Scientist: The target is gamma-glutamylcyclotransferase from Verrucomicrobiota: MDYPYFAYGSNMSLDQMSLRCPGAKLLNSARLEGWKYYINSDGYAGIQESEGQHVMGGLWILKDEHWKSLDSYEAVDLGFYTKAKIMVHDNLSRINKECIVYLSTNRNYGIPSKDYQDGVIQGARDMGLSENYICYLESWRTGQPSSHSLK

The starting minibinder is: MTPKQAADLAYFFMTSKYFRQLFRELRLYAERGEPDSAESRRLQGKLAEALRIHADPIRKILSQ

Co-folded model of the target and the binder:
């Protein structure tokens, strides 16, 4: 059955999701309150709880074949990412929705490759995220940004 | 294969820590002269399964 998925990294990209999850339906951009984006020490995106901060991303509706594809891609069985249910705010409907998210098990900070972060930035633009948020994502190219990066 | 197809394929594999790790470990076994060890054969099986699961996106990249 169809279920909501919150993407905050490379899976915000329309081009990448058309490859990884063909036929997935984009709902809208969404906001996750009380969490922050980071780049882990392997160079991939993660999110972690952080009072007073937020994560922007995209909400997708996924089918069973899409979950099989993403679970393989994210190596859930090997523990690189785990699945969790969280409440996000759908920016169009203005309703909180329970959705599945992939959480990095690596909580150490690092720097992404240029190509990886370029894809995350393109995904953020695909979702119509604000320039302030995109600047925050850009700031990770040189390591953990200061606490003043989010507005 | 065009340069764009090659770049798109490389990006597809490298944005997955799973594929990146499988390729790295398999390369290490090959460089050590151990491509037929039991562990290398197990990792080859995991790569083959991942490639089967993701065959459609790979074909789409290669056919664009």
């Amino acid at each position: 059955m169809d279920y909501p998925y919150f993407a905050y990294g490379s899976n915000m990209s329309l081009d990448q999701m058309s490859l990884r999850c063909p036929g997935a339906k984009l709902l809208n951009s969404a906001r996750l309150e009380g969490w922050k984006y980071y780049i882990n020490s392997d160079g991939y995106a993660g999110i972690q709880e952080s009072e007073g901060q937020h994560v922007m991303g995209g909400l997708w509706i996924l089918k069973d074949e899409h979950w099989k594809s993403l679970d393989s891609y994210e190596a859930v069985d090997l523990g690189f990412y785990t699945k969790a249910k969280i409440m996000v705010h759908d920016n169009l409907s203005r309703i909180n929705k329970e959705c599945i998210v992939y959480l990095s098990t690596n909580r150490n900070y690092g720097i992404p490759s240029k190509d990886y972060q370029d894809g995350v930035i393109q995904g953020a633009r695909d979702m119509g995220l604000s320039e302030n948020y995109i600047c925050y994502l850009e700031s990770w190219r040189t390591g953990q940004p200061s606490s003043h990066s989010l507005k | 294969m065009t340069p764009k197809q090659a770049a798109d394929l490389a990006y597809f594999f490298m944005t997955s820590k799973y594929f990146r790790q499988l390729f790295r470990e398999l390369r290490l076994y090959a460089e050590r002269g151990e491509p037929d060890s039991a562990e290398s054969r197990r990792l080859q099986g995991k790569l083959a399964e991942a490639l089967r699961i993701h065959a459609d996106p790979i074909r789409k990249i290669l056919s664009q």

Colleague: All structures and binding outcomes here are computed predictions, not measurements.

Scientist: The start is our first template. Take leucine in place of both its Arg20, which hydrogen-bonds to target Tyr44 and the Asp42 backbone, and its His54, which contacts target Ser69, Ser72 and Tyr73. True or false: this design and the template bind about equally?

Colleague: False; predicted binding is far worse, with no reliable bound structure. Leucine's side chain cannot make either residue's hydrogen bonds, but the two effects can't be separated.

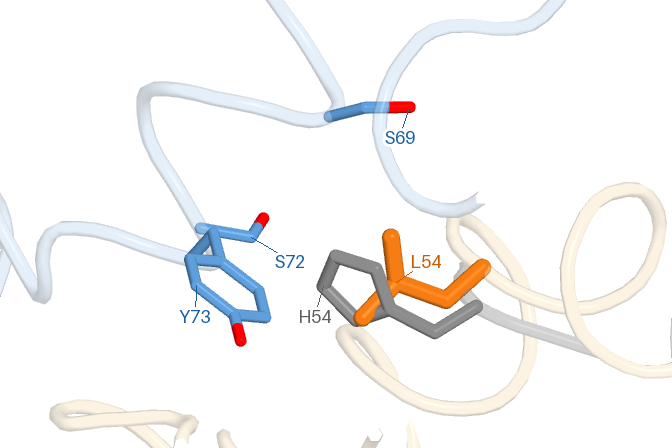
Leucine (orange) in place of binder His54 (gray), with target Ser69, Ser72 and Tyr73 in blue. Here and below, any dashes link polar atoms that lie close in one sampled model; some don't hold up in repeat predictions, and the text doesn't count them.

Scientist: How would you categorise glutamine alone in place of binder Arg20, the partner of target Asp42 and Tyr44: enhancing, reducing or neutral?

Colleague: Strongly reducing for predicted affinity. The binder can't be placed with confidence, so the cause is unclear, though being polar is apparently not enough here.

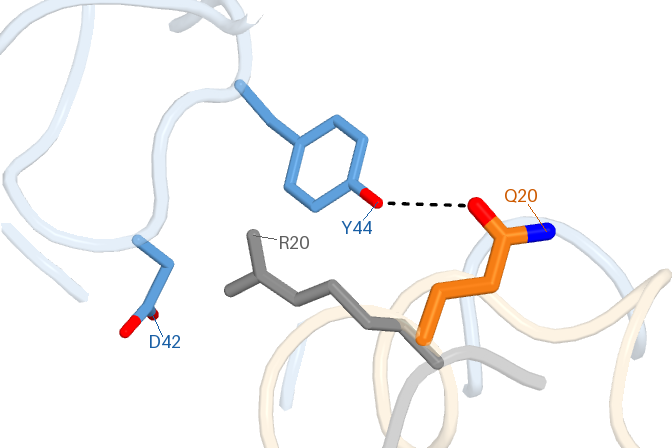
Glutamine in place of binder Arg20, with target Asp42 and Tyr44.

Scientist: Does binding improve with histidine in place of that same Arg20, plus leucine in place of binder Pro57, which rests on target Leu19?

Colleague: No, it is predicted to be much weaker, and the docking is uncertain. Losing arginine may be enough to explain it, so this says little about leucine.

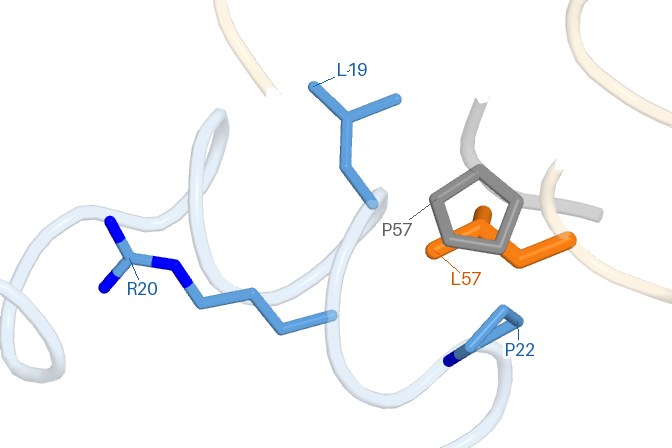
Leucine in place of binder Pro57, with target Leu19, Arg20 and Pro22.

Scientist: Binder Tyr18 lies against target Ala75 and Leu78, and binder Ile53 against target Ser72. Can phenylalanine in place of Tyr18, with glutamate in place of Ile53, out-bind the template?

Colleague: No, it falls far short in the prediction, with no trustworthy arrangement. Either the missing hydroxyl or the new charge at a packing position could be responsible.

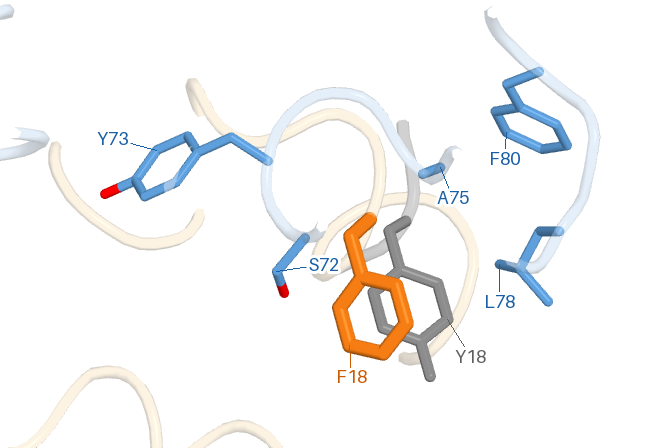
Phenylalanine in place of binder Tyr18, with target Ser72, Ala75 and Leu78.

Scientist: Binder Thr15 hydrogen-bonds to target Arg20 and Tyr73 and touches Tyr116. Take serine in place of Thr15, with glutamate in place of the binder's Arg20, beside target Asp42 and Tyr44. Is it true that binding stays about equal?

Colleague: No, predicted binding is far better, and this becomes the template. Ser15 keeps only the Tyr116 contact, while Glu20 just grazes Tyr44. These sparser contacts don't explain the gain, and neither edit can take sole credit.

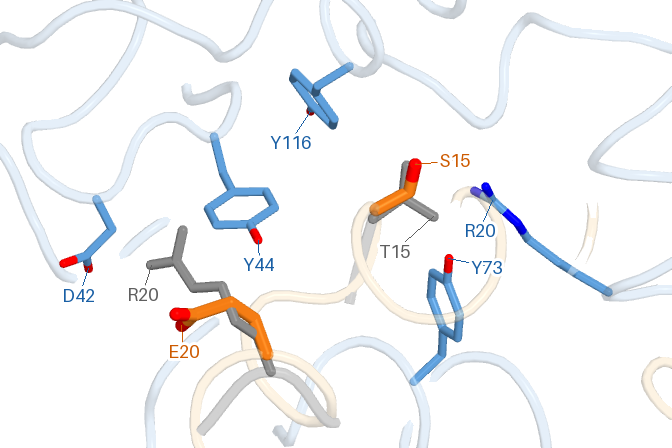
Serine and glutamate in place of binder Thr15 and Arg20, with target Arg20, Asp42, Tyr44, Tyr73 and Tyr116.

Scientist: Phe12, in the binder's first helix, presses against target Tyr73 and hydrogen-bonds to it through the backbone. Is leucine in place of Phe12 helpful, harmful or neutral?

Colleague: Very harmful to computed affinity, leaving no dependable complex. Leucine is hydrophobic too, so the flat ring's shape probably matters against Tyr73.

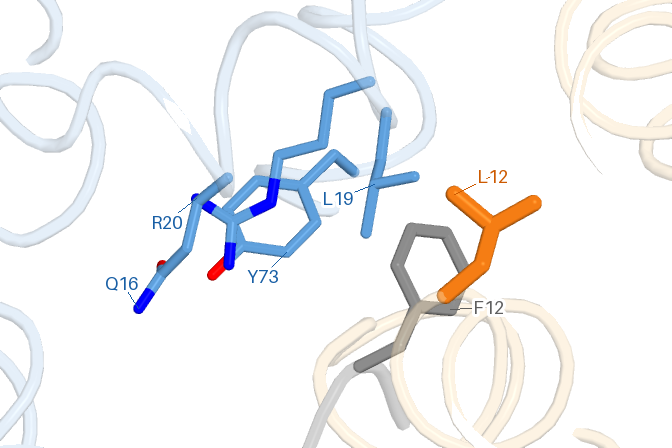
Leucine in place of binder Phe12, with target Gln16, Leu19, Arg20 and Tyr73.

Scientist: Ser16, in the loop after that helix, nestles against target Tyr73 and hydrogen-bonds to its backbone. Does glycine in place of Ser16 improve binding?

Colleague: No, modelled binding drops sharply. Gly16 makes a backbone hydrogen bond to Tyr73, and binder Ser15 gains hydrogen bonds to target Arg20 and Tyr73. Those apparently can't offset a lost side chain and what may be a floppier loop.

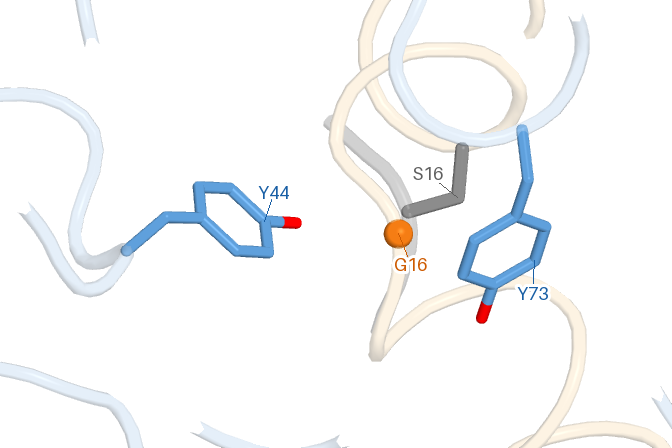
Glycine in place of binder Ser16, with target Tyr44 and Tyr73.

Scientist: Can asparagine in place of binder Ser15, which touches target Tyr116, beat the template?

Colleague: No, it is predicted to fall far behind. Asn15 still touches Tyr116, so the contacts offer no explanation. Perhaps the larger amide fits this spot poorly.

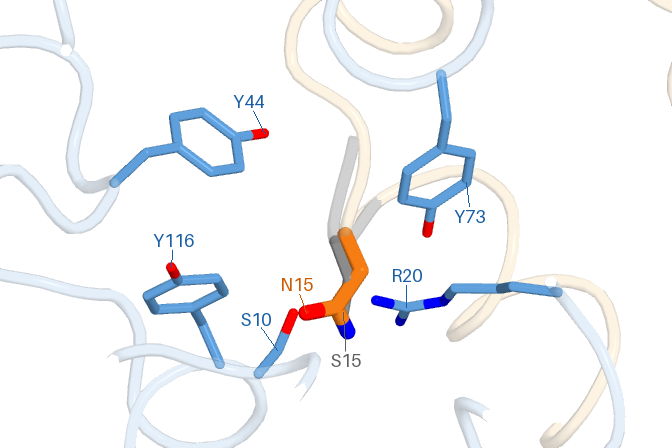
Asparagine in place of binder Ser15, with target Arg20, Tyr73 and Tyr116.

Scientist: True or false: methionine in place of binder Ser16, the loop's link to target Tyr73, leaves binding about the same?

Colleague: False; expected binding is much worse, and no clear binding mode emerges. Methionine lacks the hydroxyl and may be too long for this turn.

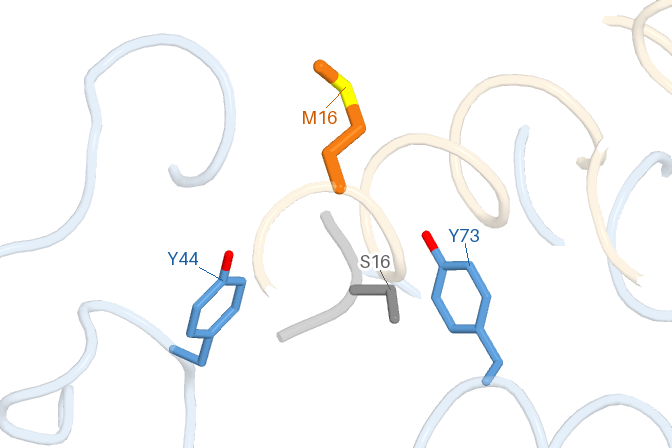
Methionine in place of binder Ser16, overlaid on the template's pose, with target Tyr44 and Tyr73.

Scientist: Binder Met14 hydrogen-bonds through its backbone to target Tyr44. How would you classify phenylalanine in place of Met14, together with tryptophan in place of Ser16, next to target Tyr73?

Colleague: As strongly affinity-reducing in the prediction, with the binder's position unresolved. Tryptophan plausibly crowds the loop, but phenylalanine's share is unknown.

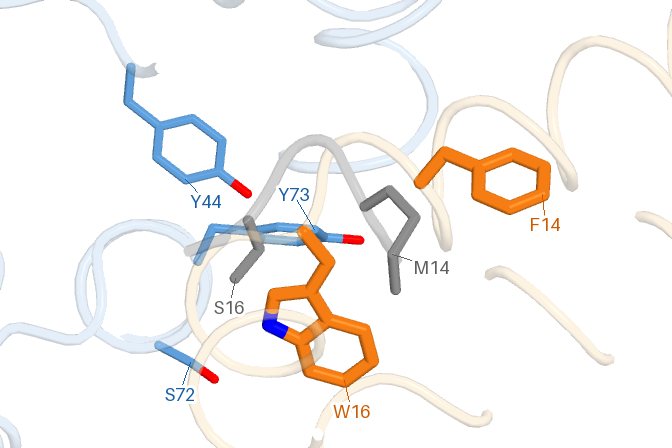
Phenylalanine and tryptophan in place of binder Met14 and Ser16, with target Tyr44, Ser72 and Tyr73.

Scientist: Lys17 starts the binder's second helix, forming a salt bridge with target Asp42 and touching Tyr44 and Phe80. Does proline in place of Lys17 strengthen binding?

Colleague: Yes, predicted binding goes up, and this design becomes the template. Pro17 sits against target Tyr44, Glu74, Ala75, Phe80 and Tyr81. The salt bridge goes, as do the contacts of binder Ser15, Tyr18 and Phe19 with target Tyr116, Phe80 and Tyr73, respectively. Proline's compact ring probably suits this aromatic patch, and its rigid backbone is well tolerated at a helix's start.

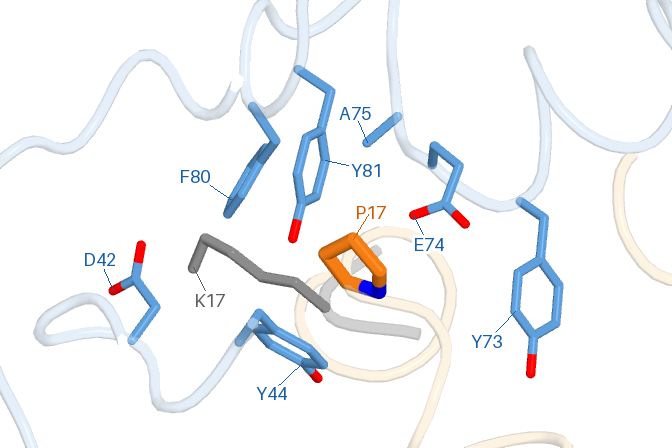
Proline in place of binder Lys17, with target Asp42, Tyr44, Glu74, Ala75, Phe80 and Tyr81.

Scientist: Binder Glu20 only brushes target Tyr44. Can arginine in place of Glu20, restoring the starting residue, outdo the template?

Colleague: No, computed binding is far weaker, without a credible bound structure. So glutamate is preferred alongside Ser15 and Pro17, although arginine beats glutamine in the starting design. The contacts don't say why; the preference may depend on neighbouring residues.

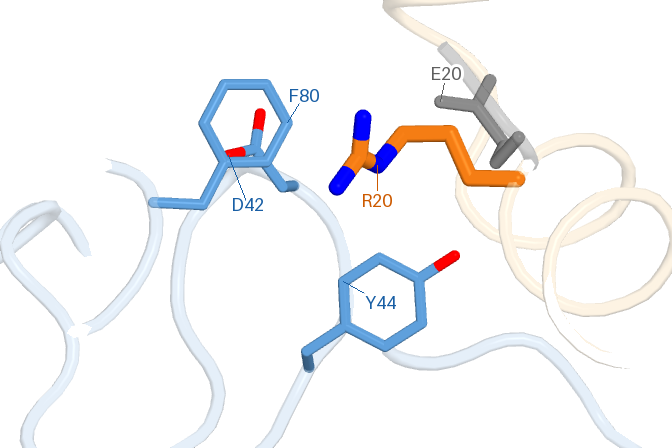
Arginine in place of binder Glu20, with target Asp42, Tyr44 and Phe80.

Scientist: Take leucine in place of binder Phe12 and valine in place of Met14, the partners of target Tyr73 and Tyr44. This design roughly ties the template: true or false?

Colleague: False; it is predicted to bind far worse, and its placement is doubtful. Leu12 is already damaging alone, so valine can't be judged separately.

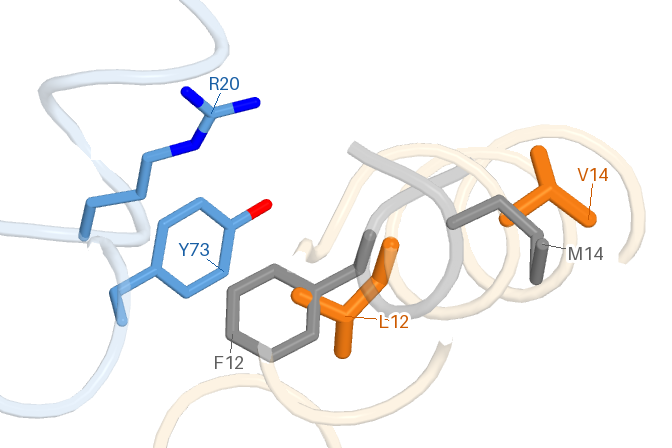
Leucine and valine in place of binder Phe12 and Met14, overlaid on the template's pose, with target Arg20 and Tyr73.

Scientist: Is valine in place of binder Ser16, which bonds to the target's Tyr73 backbone, a gain, a loss or neutral?

Colleague: A large loss in predicted affinity, with no convincing interface. Valine is fairly small, but branched and nonpolar. Every replacement so far suggests that this position needs both small size and a hydroxyl.

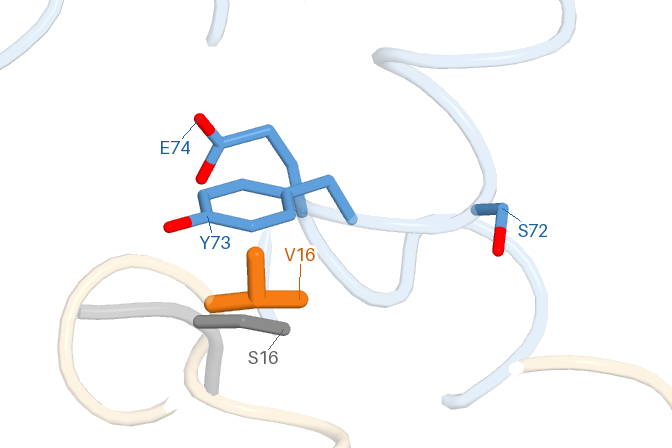
Valine in place of binder Ser16, overlaid on the template's pose, with target Ser72, Tyr73 and Glu74.

Scientist: Binder Tyr18 now touches target Ser72, Ala75 and Leu78. Does arginine in place of Tyr18 help?

Colleague: No, predicted binding stays about the same, so the template keeps tyrosine. Arg18 hydrogen-bonds to Ser72's side chain and backbone, still touches Ala75, and forms a salt bridge with target Asp77. It loses Leu78, and binder Ile53 loses Ser72, so the polar gains may simply balance lost packing.

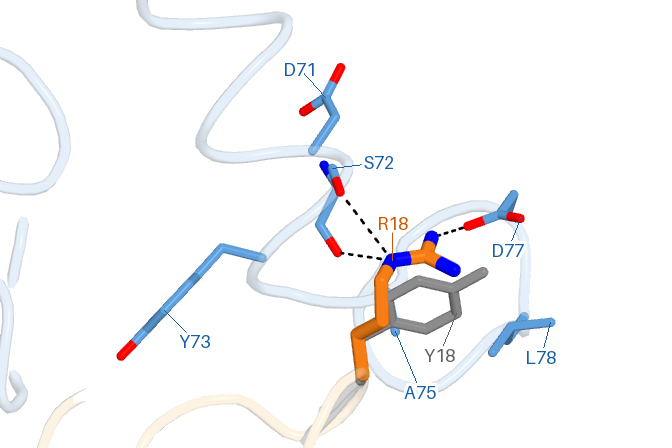
Arginine in place of binder Tyr18, with target Ser72, Ala75, Asp77 and Leu78.

Scientist: Pro57, in the binder's third helix, leans on target Leu19. Can alanine in place of Pro57 out-bind the template?

Colleague: Yes, it is predicted to, and it becomes the template. Ala57 keeps the Leu19 contact, and binder Phe12 now reaches Leu19 too. Target Asp77 gains a hydrogen bond from binder Tyr18 and a salt bridge with binder Lys46. Proline tends to disrupt a helix from within, so alanine may let this one settle better.

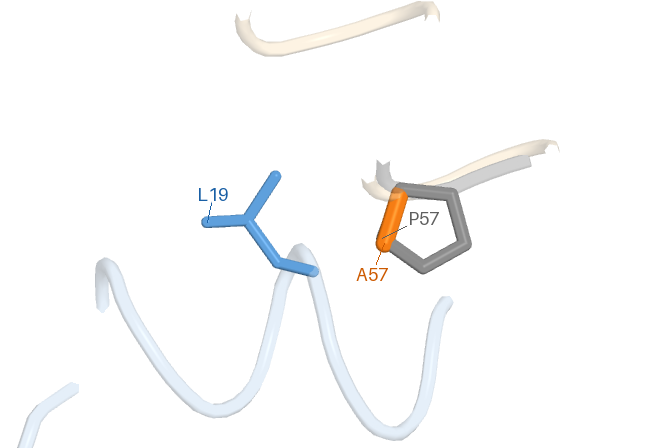
Alanine in place of binder Pro57, with target Leu19.

Scientist: Binder Tyr18 has that bond to target Asp77, besides touching Ser72, Ala75 and Leu78. Is it true that phenylalanine in place of Tyr18, alone this time, makes little difference?

Colleague: No, modelled binding is far worse, and the complex becomes uncertain. Only the hydroxyl is removed. Since arginine is tolerated, a polar tip able to reach Asp77 seems important.

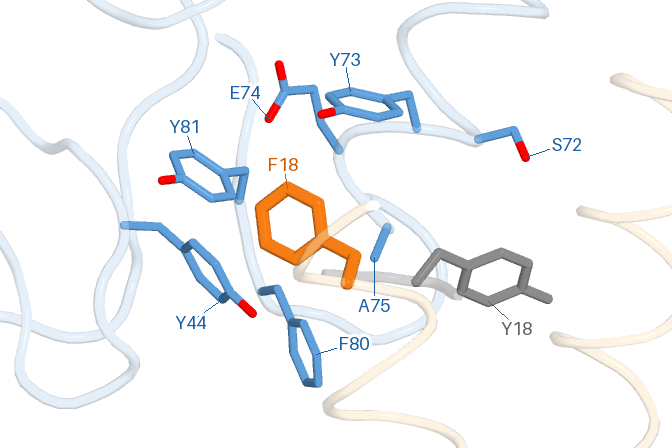
Phenylalanine in place of binder Tyr18, with target Ser72, Tyr73, Ala75 and Phe80.

Scientist: Binder Phe12 touches target Leu19 and Tyr73, while binder His54 hydrogen-bonds to target Ser72 and touches Ser69 and Tyr73. How would you categorise tyrosine in place of Phe12 with serine in place of His54?

Colleague: As greatly reducing predicted affinity, with no reliable docking. The added hydroxyl may be hard to bury, or serine may be too short to replace histidine's contacts.

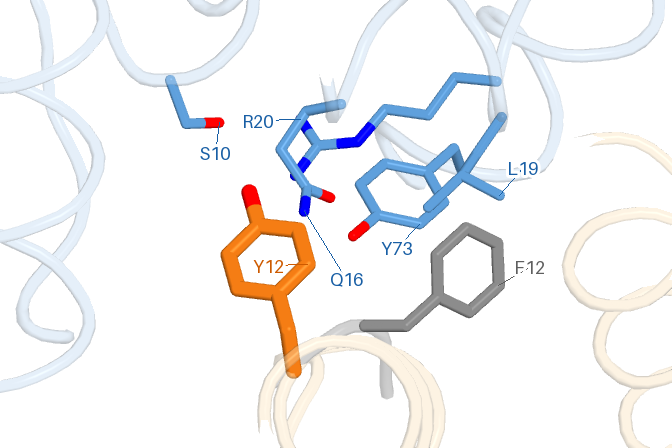
Tyrosine in place of binder Phe12, overlaid on the template's pose, with target Leu19, Arg20 and Tyr73.

Scientist: Which design ranks highest overall?

Colleague: The one carrying Ser15, Pro17, Glu20 and Ala57. Its interface is confidently modelled, and it is predicted to bind far better than the start: MTPKQAADLAYFFMSSPYFEQLFRELRLYAERGEPDSAESRRLQGKLAEALRIHADAIRKILSQ

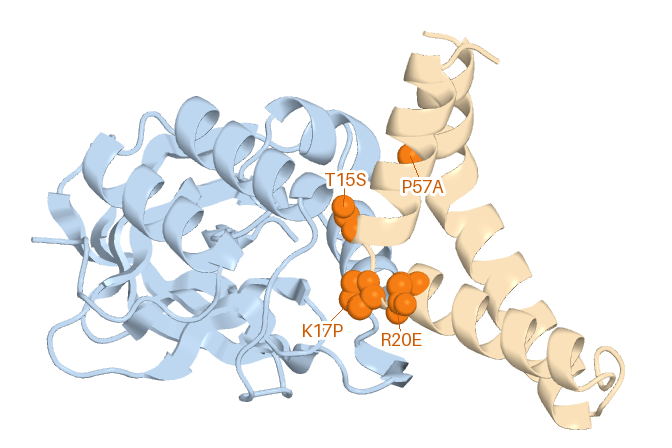
The whole final complex, with the target pale blue, the binder pale orange and side chains that differ from the start as orange spheres.

Scientist: What does this target want from a binder?

Colleague: The predictions favor surrounding target Tyr73 with a phenyl ring at binder position 12, a small hydroxyl-bearing serine at 16, and His54, though that histidine is never varied alone. They favor proline at 17 against target Tyr44, Phe80 and Tyr81, and a long, polar-tipped side chain at 18 near target Ser72 and Asp77. Helix-friendly alanine at 57 joins binder Lys60 and Ile61 over target Leu19.

They also favor serine at 15 with glutamate at 20, for reasons the contacts leave open. They argue against leucine at 12, asparagine at 15, glycine or hydrophobic residues at 16, phenylalanine at 18, and arginine at 20 once Ser15 and Pro17 are present.